Side-chain changes in a minibinder against 3-oxoacyl-ACP synthase

The target is 3-oxoacyl-ACP synthase from the Bacillus cereus group.

Target sequence: MLEDQNKVNRPILTDDTKERIQRSLQQSLEYNEEVFLSYYRKGYLHHQYITVTSIDPGNKLIHCLDAFNTHTQLKFDELIDIK

Starting binder: NLLNYLNYRKKMLEVEIFMLDYRIWVLRDNMALRGGEDEEADAEEAEEEAEAEVEADAAVREYNRVMAMIRALQ

A model of the two together, with the target as the first chain:
């Protein structure tokens, strides 16, 4: 109820943004490099530094570690941008 | 040595499978967002998706073969 006033719609990604996400995740997975990721979840945009540890394509999940080495999971459709 | 080579192959295959699977998702998402408004773009992306699916299946089979060889050496 109250949180709905600050919610945003999921951004529509351009093909260029989707390609940049693909290359950045590949690079993070291949070289264990940290990336700055934006994702959309439950009506809010979130920003976080993560390192990709593995991909689960059957469930469309990306397994990551945050800056504190805590495991987190992101869905393919939650990814908005990577820097 | 062979084990070092196979571990390198494993990593490269994981990257290839990820690239193909994410590309397949992107193509499906593009077609869903267009809602049929551009039939030519949909046809082009459906063909690209089918090609990527074939490549992904082949990469998964090779990955499984490499993993079996790694397990046999350990």

Every structure and every effect on binding described here comes from computation, not from experiment.

1. The first design makes the binder substitutions K11H, M19S, D21M and N30G, all in helix 1, and predicted binding is essentially unchanged. Neither this binder nor the starting one can be placed reliably on the target, so there are no contacts to compare. The starting binder remains the baseline, the best design so far and the one on which the next is built.

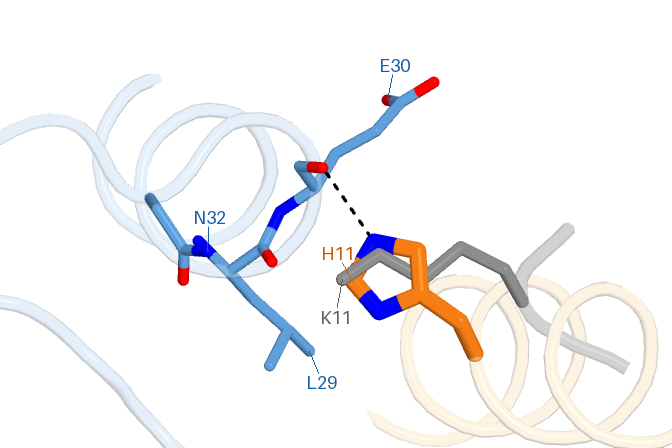
K11H near target L29, E30 and N32, with the old side chain in gray, the new one in orange and target residues in blue. These views use one predicted model apiece and draw its polar contacts as dashes; the text goes by what most predictions agree on, which may be fewer bonds.

2. W25Y and N30D in helix 1, with E55L and R65E in helix 2, are expected to make little difference. The binder still has no settled position, so the result says little about these side chains, and none is kept.

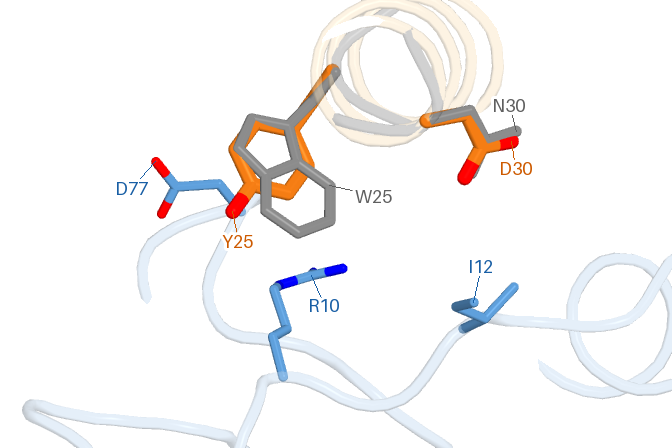
W25Y and N30D near target R10, I12 and D77, with the old binder laid onto the new pose.

3. M19R in helix 1 and V60T in helix 2 are together predicted to improve binding. The binder now takes a defined position, with helix 1 against the target. Its R19 only grazes target Q22 and Q26, and its T60 makes no lasting contact. Arginine may suit those polar neighbours better than methionine, but such sparse contacts hardly explain the gain. Both substitutions enter the baseline.

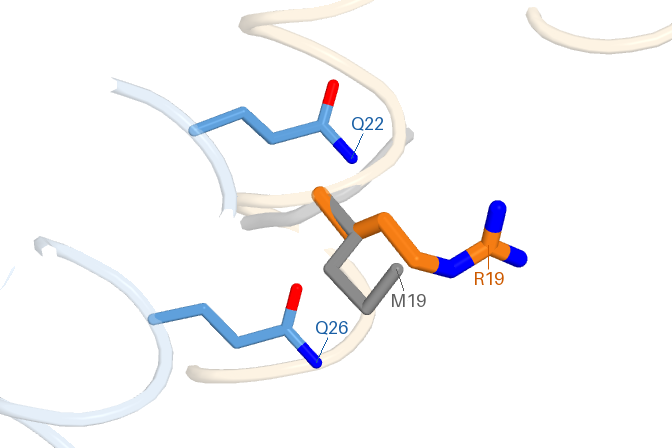
M19R beside target Q22 and Q26.

4. Combining V15M and D29R in helix 1 is expected to hurt greatly. In the baseline, binder V15 sits against target Q26, L29 and E30, while binder D29 forms a salt bridge with target K18. The new design has no reliable placement. Methionine may be too long for the valine's space, and arginine would put a positive charge near the lysine; either could be responsible. The baseline stands.

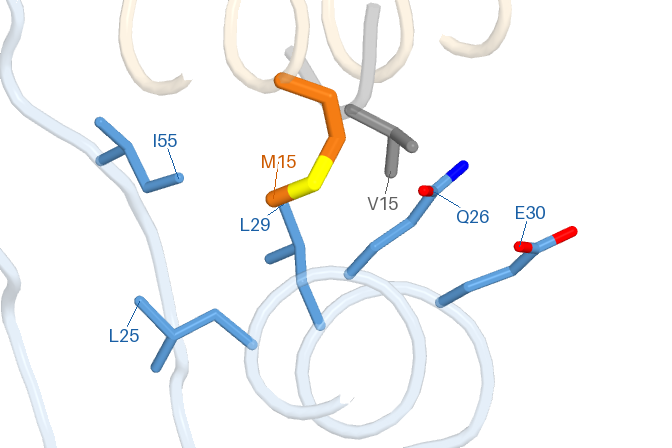
V15M among target L25, Q26, L29, E30 and I55.

5. Four helix 1 substitutions, M12V, E14M, D29Y and N30Y, are predicted to impair binding severely and are dropped. Beforehand, binder M12 rests on target E30, binder E14 brushes target L29, and binder D29 and N30 hold target K18 by a salt bridge and a hydrogen bond. Afterwards no clear binding mode remains. Replacing both of the lysine's compact polar partners with bulky rings is a plausible cause, though it is not tested separately.

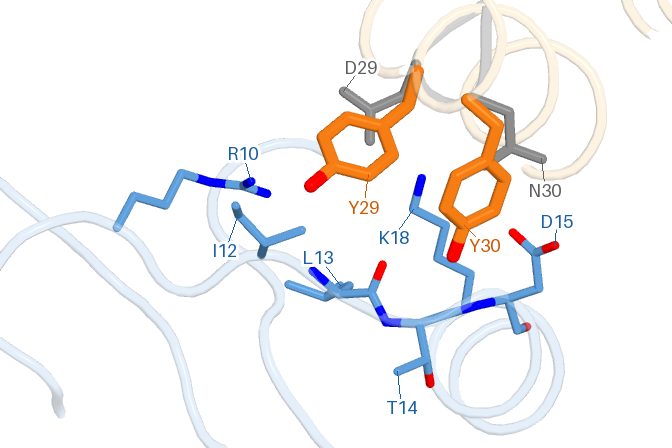
N30Y and D29Y near target R10, I12, D15 and K18, with the variant laid onto the earlier design's pose.

6. On its own, L33Q in helix 1 leaves predicted binding about level. Leucine lightly touches target I12 and K18, and glutamine touches target L13 and K18 just as lightly, suggesting a position at the fringe of the interface. The baseline keeps leucine.

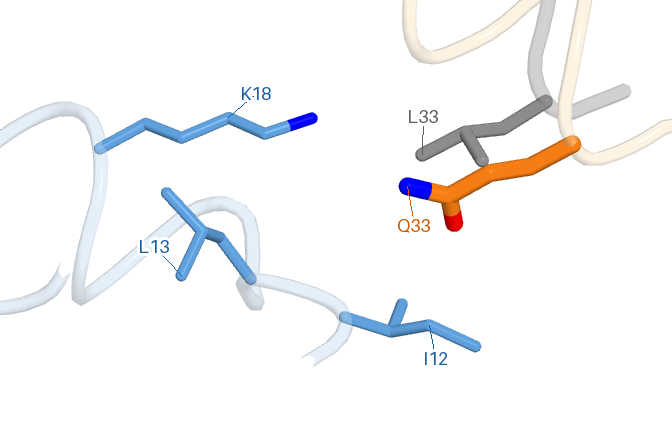
L33Q beside target I12, L13 and K18.

7. L33Q returns with R28Q in helix 1 and A52L and E55L in helix 2, and the set is expected to help. Binder R28 lay near target K60, so the neutral glutamine, which makes no steady contact, may relieve repulsion between positive charges. Binder Q33 only skims target I12, and binder positions 52 and 55 have no stable contact before or after. Elsewhere, binder I17 gains packing on target I55, while binder K11 loses it on target E30. No single substitution can take the credit, and all four join the baseline.

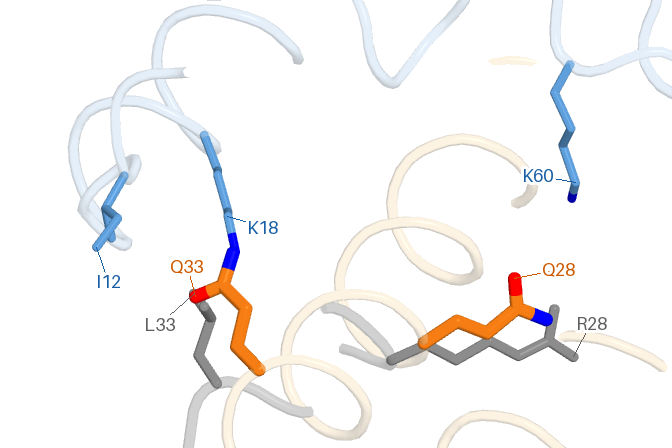
L33Q and R28Q with target I12, K18 and K60.

8. With K11N and N30Q in helix 1, the design is predicted to impair binding sharply. In the baseline, binder K11 lies against target L29 and hydrogen-bonds to its backbone, and binder N30 hydrogen-bonds to target K18. The variant cannot be placed with confidence and is set aside. Asparagine may be too short to replace the lysine, while glutamine's extra carbon may misplace the amide at position 30.

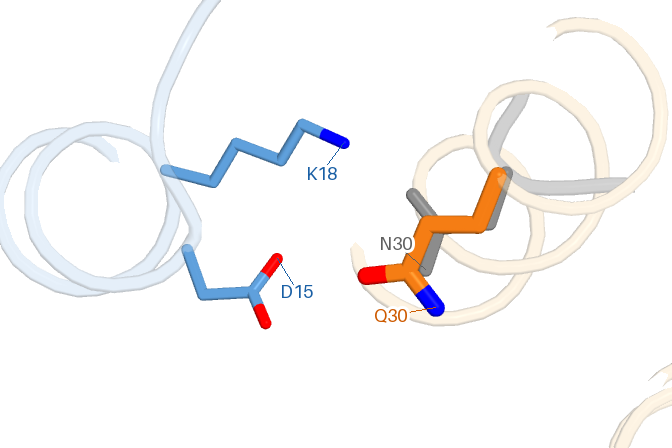
N30Q near target D15 and K18.

9. The helix 1 pair K11R and I24V is expected to hurt. Arginine hydrogen-bonds to the backbones of both target L29 and E30, but its packing moves from L29 to E30. Binder position 24 makes no steady contact either way. Meanwhile, binder I17 comes away from target I55, and binder F18 from target I62. The lost hydrophobic packing may outweigh the added hydrogen bond, and neither substitution is retained.

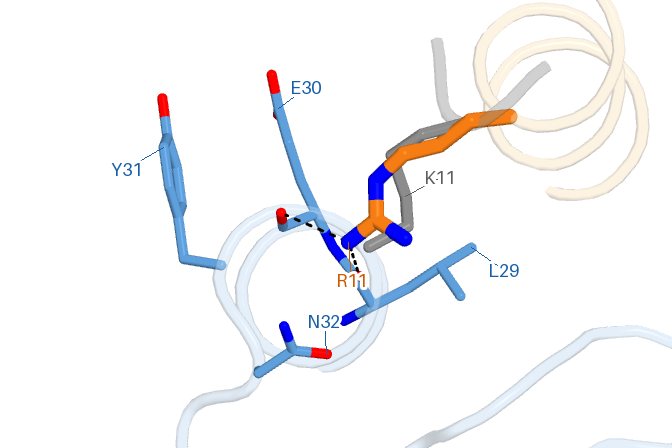
K11R beside target L29, E30, Y31 and N32.

10. V15L and W25L, both in helix 1, are predicted to impair binding badly. Binder V15 had fitted against target Q26, L29 and E30, and binder W25 against target F76 and D77; now the binder has no dependable position. Leucine may crowd the first site, as suspected for methionine, while failing to supply a broad aromatic face at the second. The baseline is unchanged.

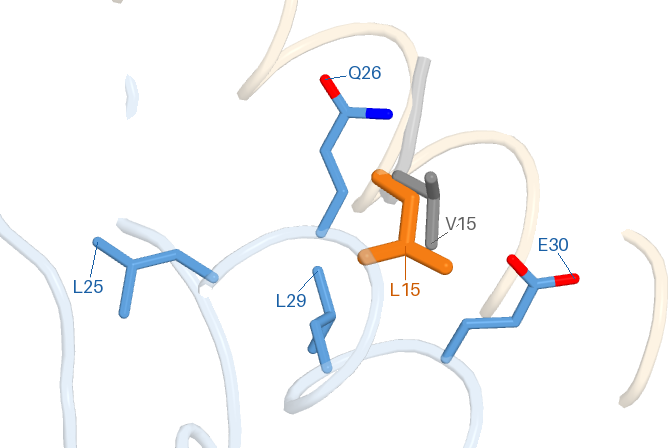
V15L among target L25, Q26, L29 and E30, with the variant laid onto the earlier design's pose.

11. The single helix 1 substitution D21L is expected to help substantially. Aspartate lay against target F76, whereas leucine packs against both F76 and target P57. Burying a carboxylate on a nonpolar surface strips away its water without offering a partner, so leucine probably removes a penalty while adding hydrophobic contact. Packing also appears between binder E14 and target S54, and from binder W25 and D29 to target K18. The likewise nonpolar D21M brought no gain in design 1, but it came with three other changes in a binder with no defined placement. D21L is carried into the baseline.

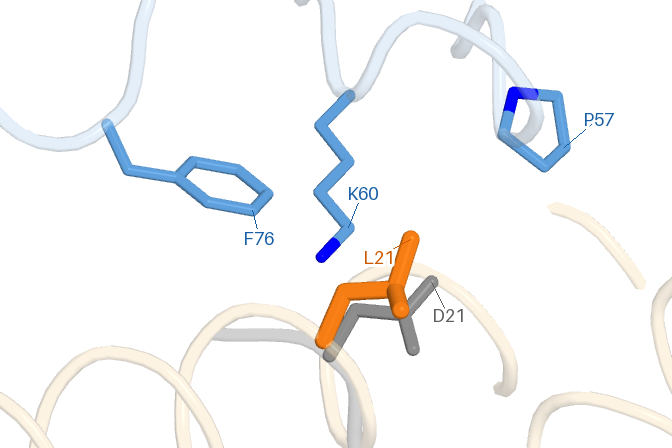
D21L beside target P57, K60 and F76.

12. K11L, M12R, V15S and N30D, all in helix 1, have little net effect on predicted binding. Binder L11 packs against target L29 and E30 but gives up lysine's backbone hydrogen bond. Binder R12 trades packing on target E30 for a salt bridge, and binder S15 exchanges some of valine's packing for hydrogen bonds to target Q26 and E30. Binder D30 turns the hydrogen bond with target K18 into a salt bridge, yet sits near the negative target D15. Binder W25 and D29 also stop packing against target K18. Gains and losses appear to cancel, and the baseline stays.

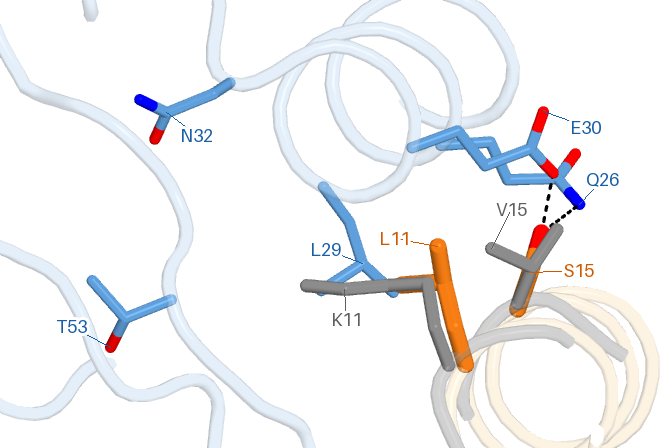
V15S and K11L with target Q26, L29, E30, N32 and T53.

13. Together, E14K and V26Q in helix 1 are predicted to impair binding heavily. Binder position 14 swings from target S54 to L29, while position 26 stays against target K18. Binder K11 shifts its hydrogen bond from the backbone of target L29 to that of E30, where it also packs, and binder R19 gains a backbone hydrogen bond to target Q22. However, binder I17 and Y63 both lose target P57. This suggests that the binder slips away from a useful nonpolar patch, though which substitution drives that is unclear. Both are discarded.

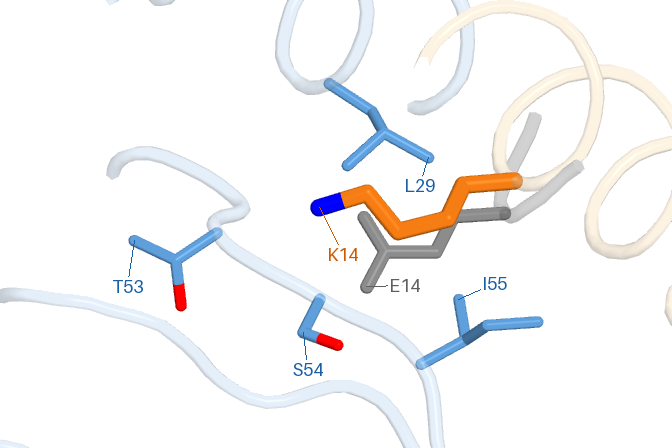
E14K near target L29, T53, S54 and I55.

14. E45Y, in helix 2, is expected neither to help nor to hurt. Neither side chain makes steady contact with the target, which probably explains the indifference. Binder K11 picks up packing on target E30 with no evident benefit, and the baseline keeps glutamate.

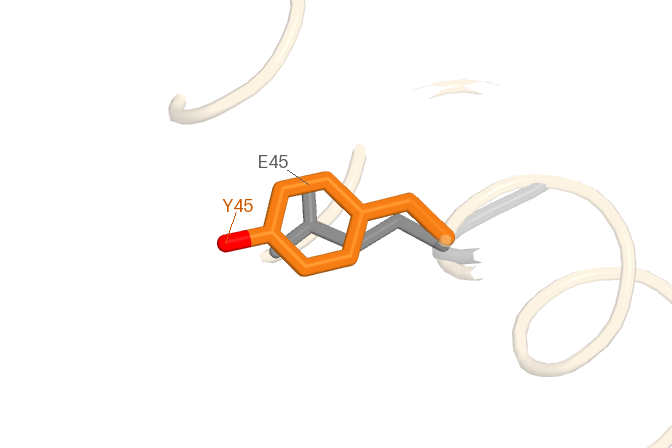
E45Y, with no target residue close enough to be drawn.

15. Making I17W and N30E in helix 1 is expected to hurt considerably. Tryptophan rests on target P57 as isoleucine did, and glutamate replaces the hydrogen bond to target K18 with a salt bridge, close to the like-charged target D15. Binder E14 loses its packing on target S54, as do binder W25 and D29 on target K18. The same charge arrangement was tolerated with N30D in design 12, so tryptophan's bulk or glutamate's length may matter more than charge alone. The pair is not adopted.

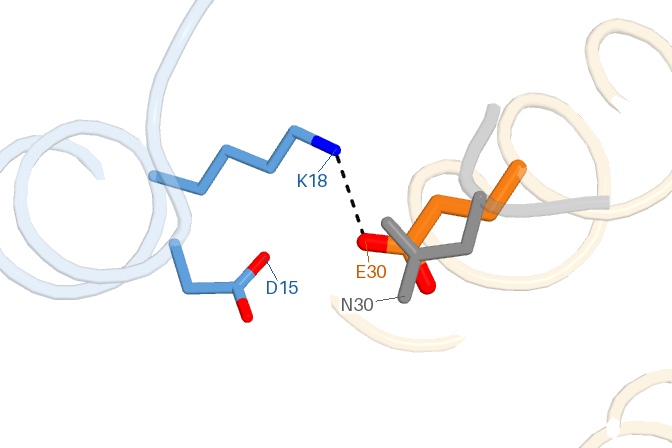
N30E near target D15 and K18.

16. The aromatic swaps Y22F and W25Y in helix 1 leave predicted binding much as it was. Binder F22 keeps tyrosine's contacts with target I21, Q22 and F76 and adds K18. Binder Y25 stays on target F76 and D77, losing K18 but hydrogen-bonding to target R10. Binder E14 gains target L29, while binder L21 and D29 lose packing on target P57 and K18, respectively. Both swapped positions seem to tolerate a different ring, but the baseline is retained.

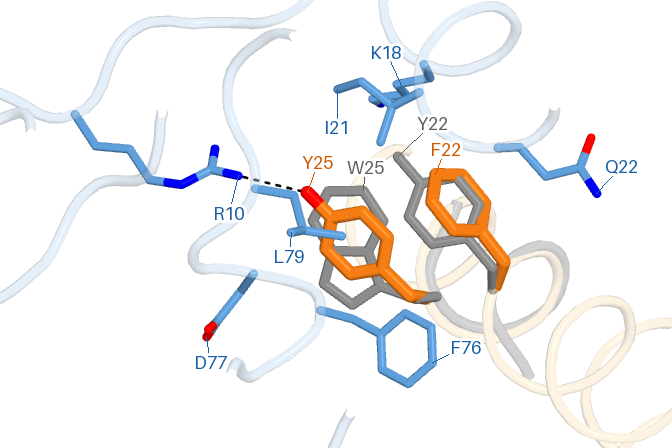
Y22F and W25Y among target R10, K18, I21, Q22, F76 and D77.

The best design overall is design 11, which carries M19R, D21L, R28Q, L33Q, A52L, E55L and V60T. Its interface is modelled with confidence, and it is predicted to bind far better than the start.

Final binder: NLLNYLNYRKKMLEVEIFRLLYRIWVLQDNMAQRGGEDEEADAEEAEEEAELEVLADAATREYNRVMAMIRALQ

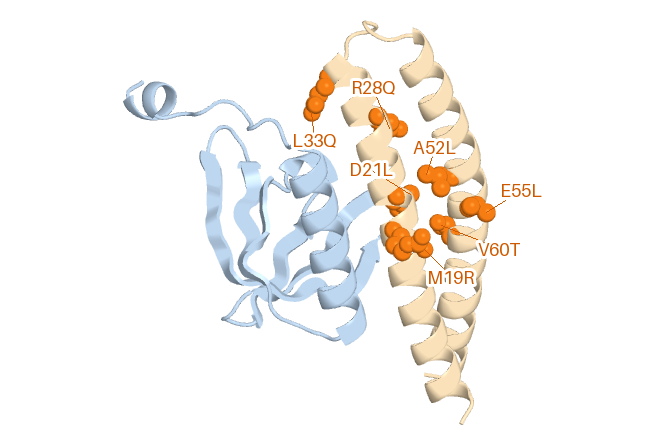
The final complex, with the target in pale blue, the binder in pale orange and side chains that differ from the start as orange spheres.

The predictions favor a binder whose helix 1 presents a hydrophobic centre with polar ends. Binder F18 lies among target Q22, L25, Q26, I55, I62 and F76, and binder L21, Y22 and W25 also gather around target F76. Leucine in place of aspartate at position 21 is the clearest single gain, and aromatic rings appear to suit 22 and 25. Binder I17 and L21 cover target P57, joined by T60 and Y63 from helix 2.

At one end, the models favor short polar partners for target K18, namely binder D29 and N30, with V26 packing alongside. At the other, binder K11, M12 and a small residue at 15 meet target L29 and E30, although a different mix of packing and polar bonds there does about as well. Binder R19 and a neutral residue at 28 each belong to a favored combination. The changes to avoid, all inferred from designs with several substitutions, are larger side chains at binder positions 15, 17 and 30, charge reversal at 14 or 29, loss of the ring at 25, and hydrogen bonds gained at the expense of the central hydrophobic packing.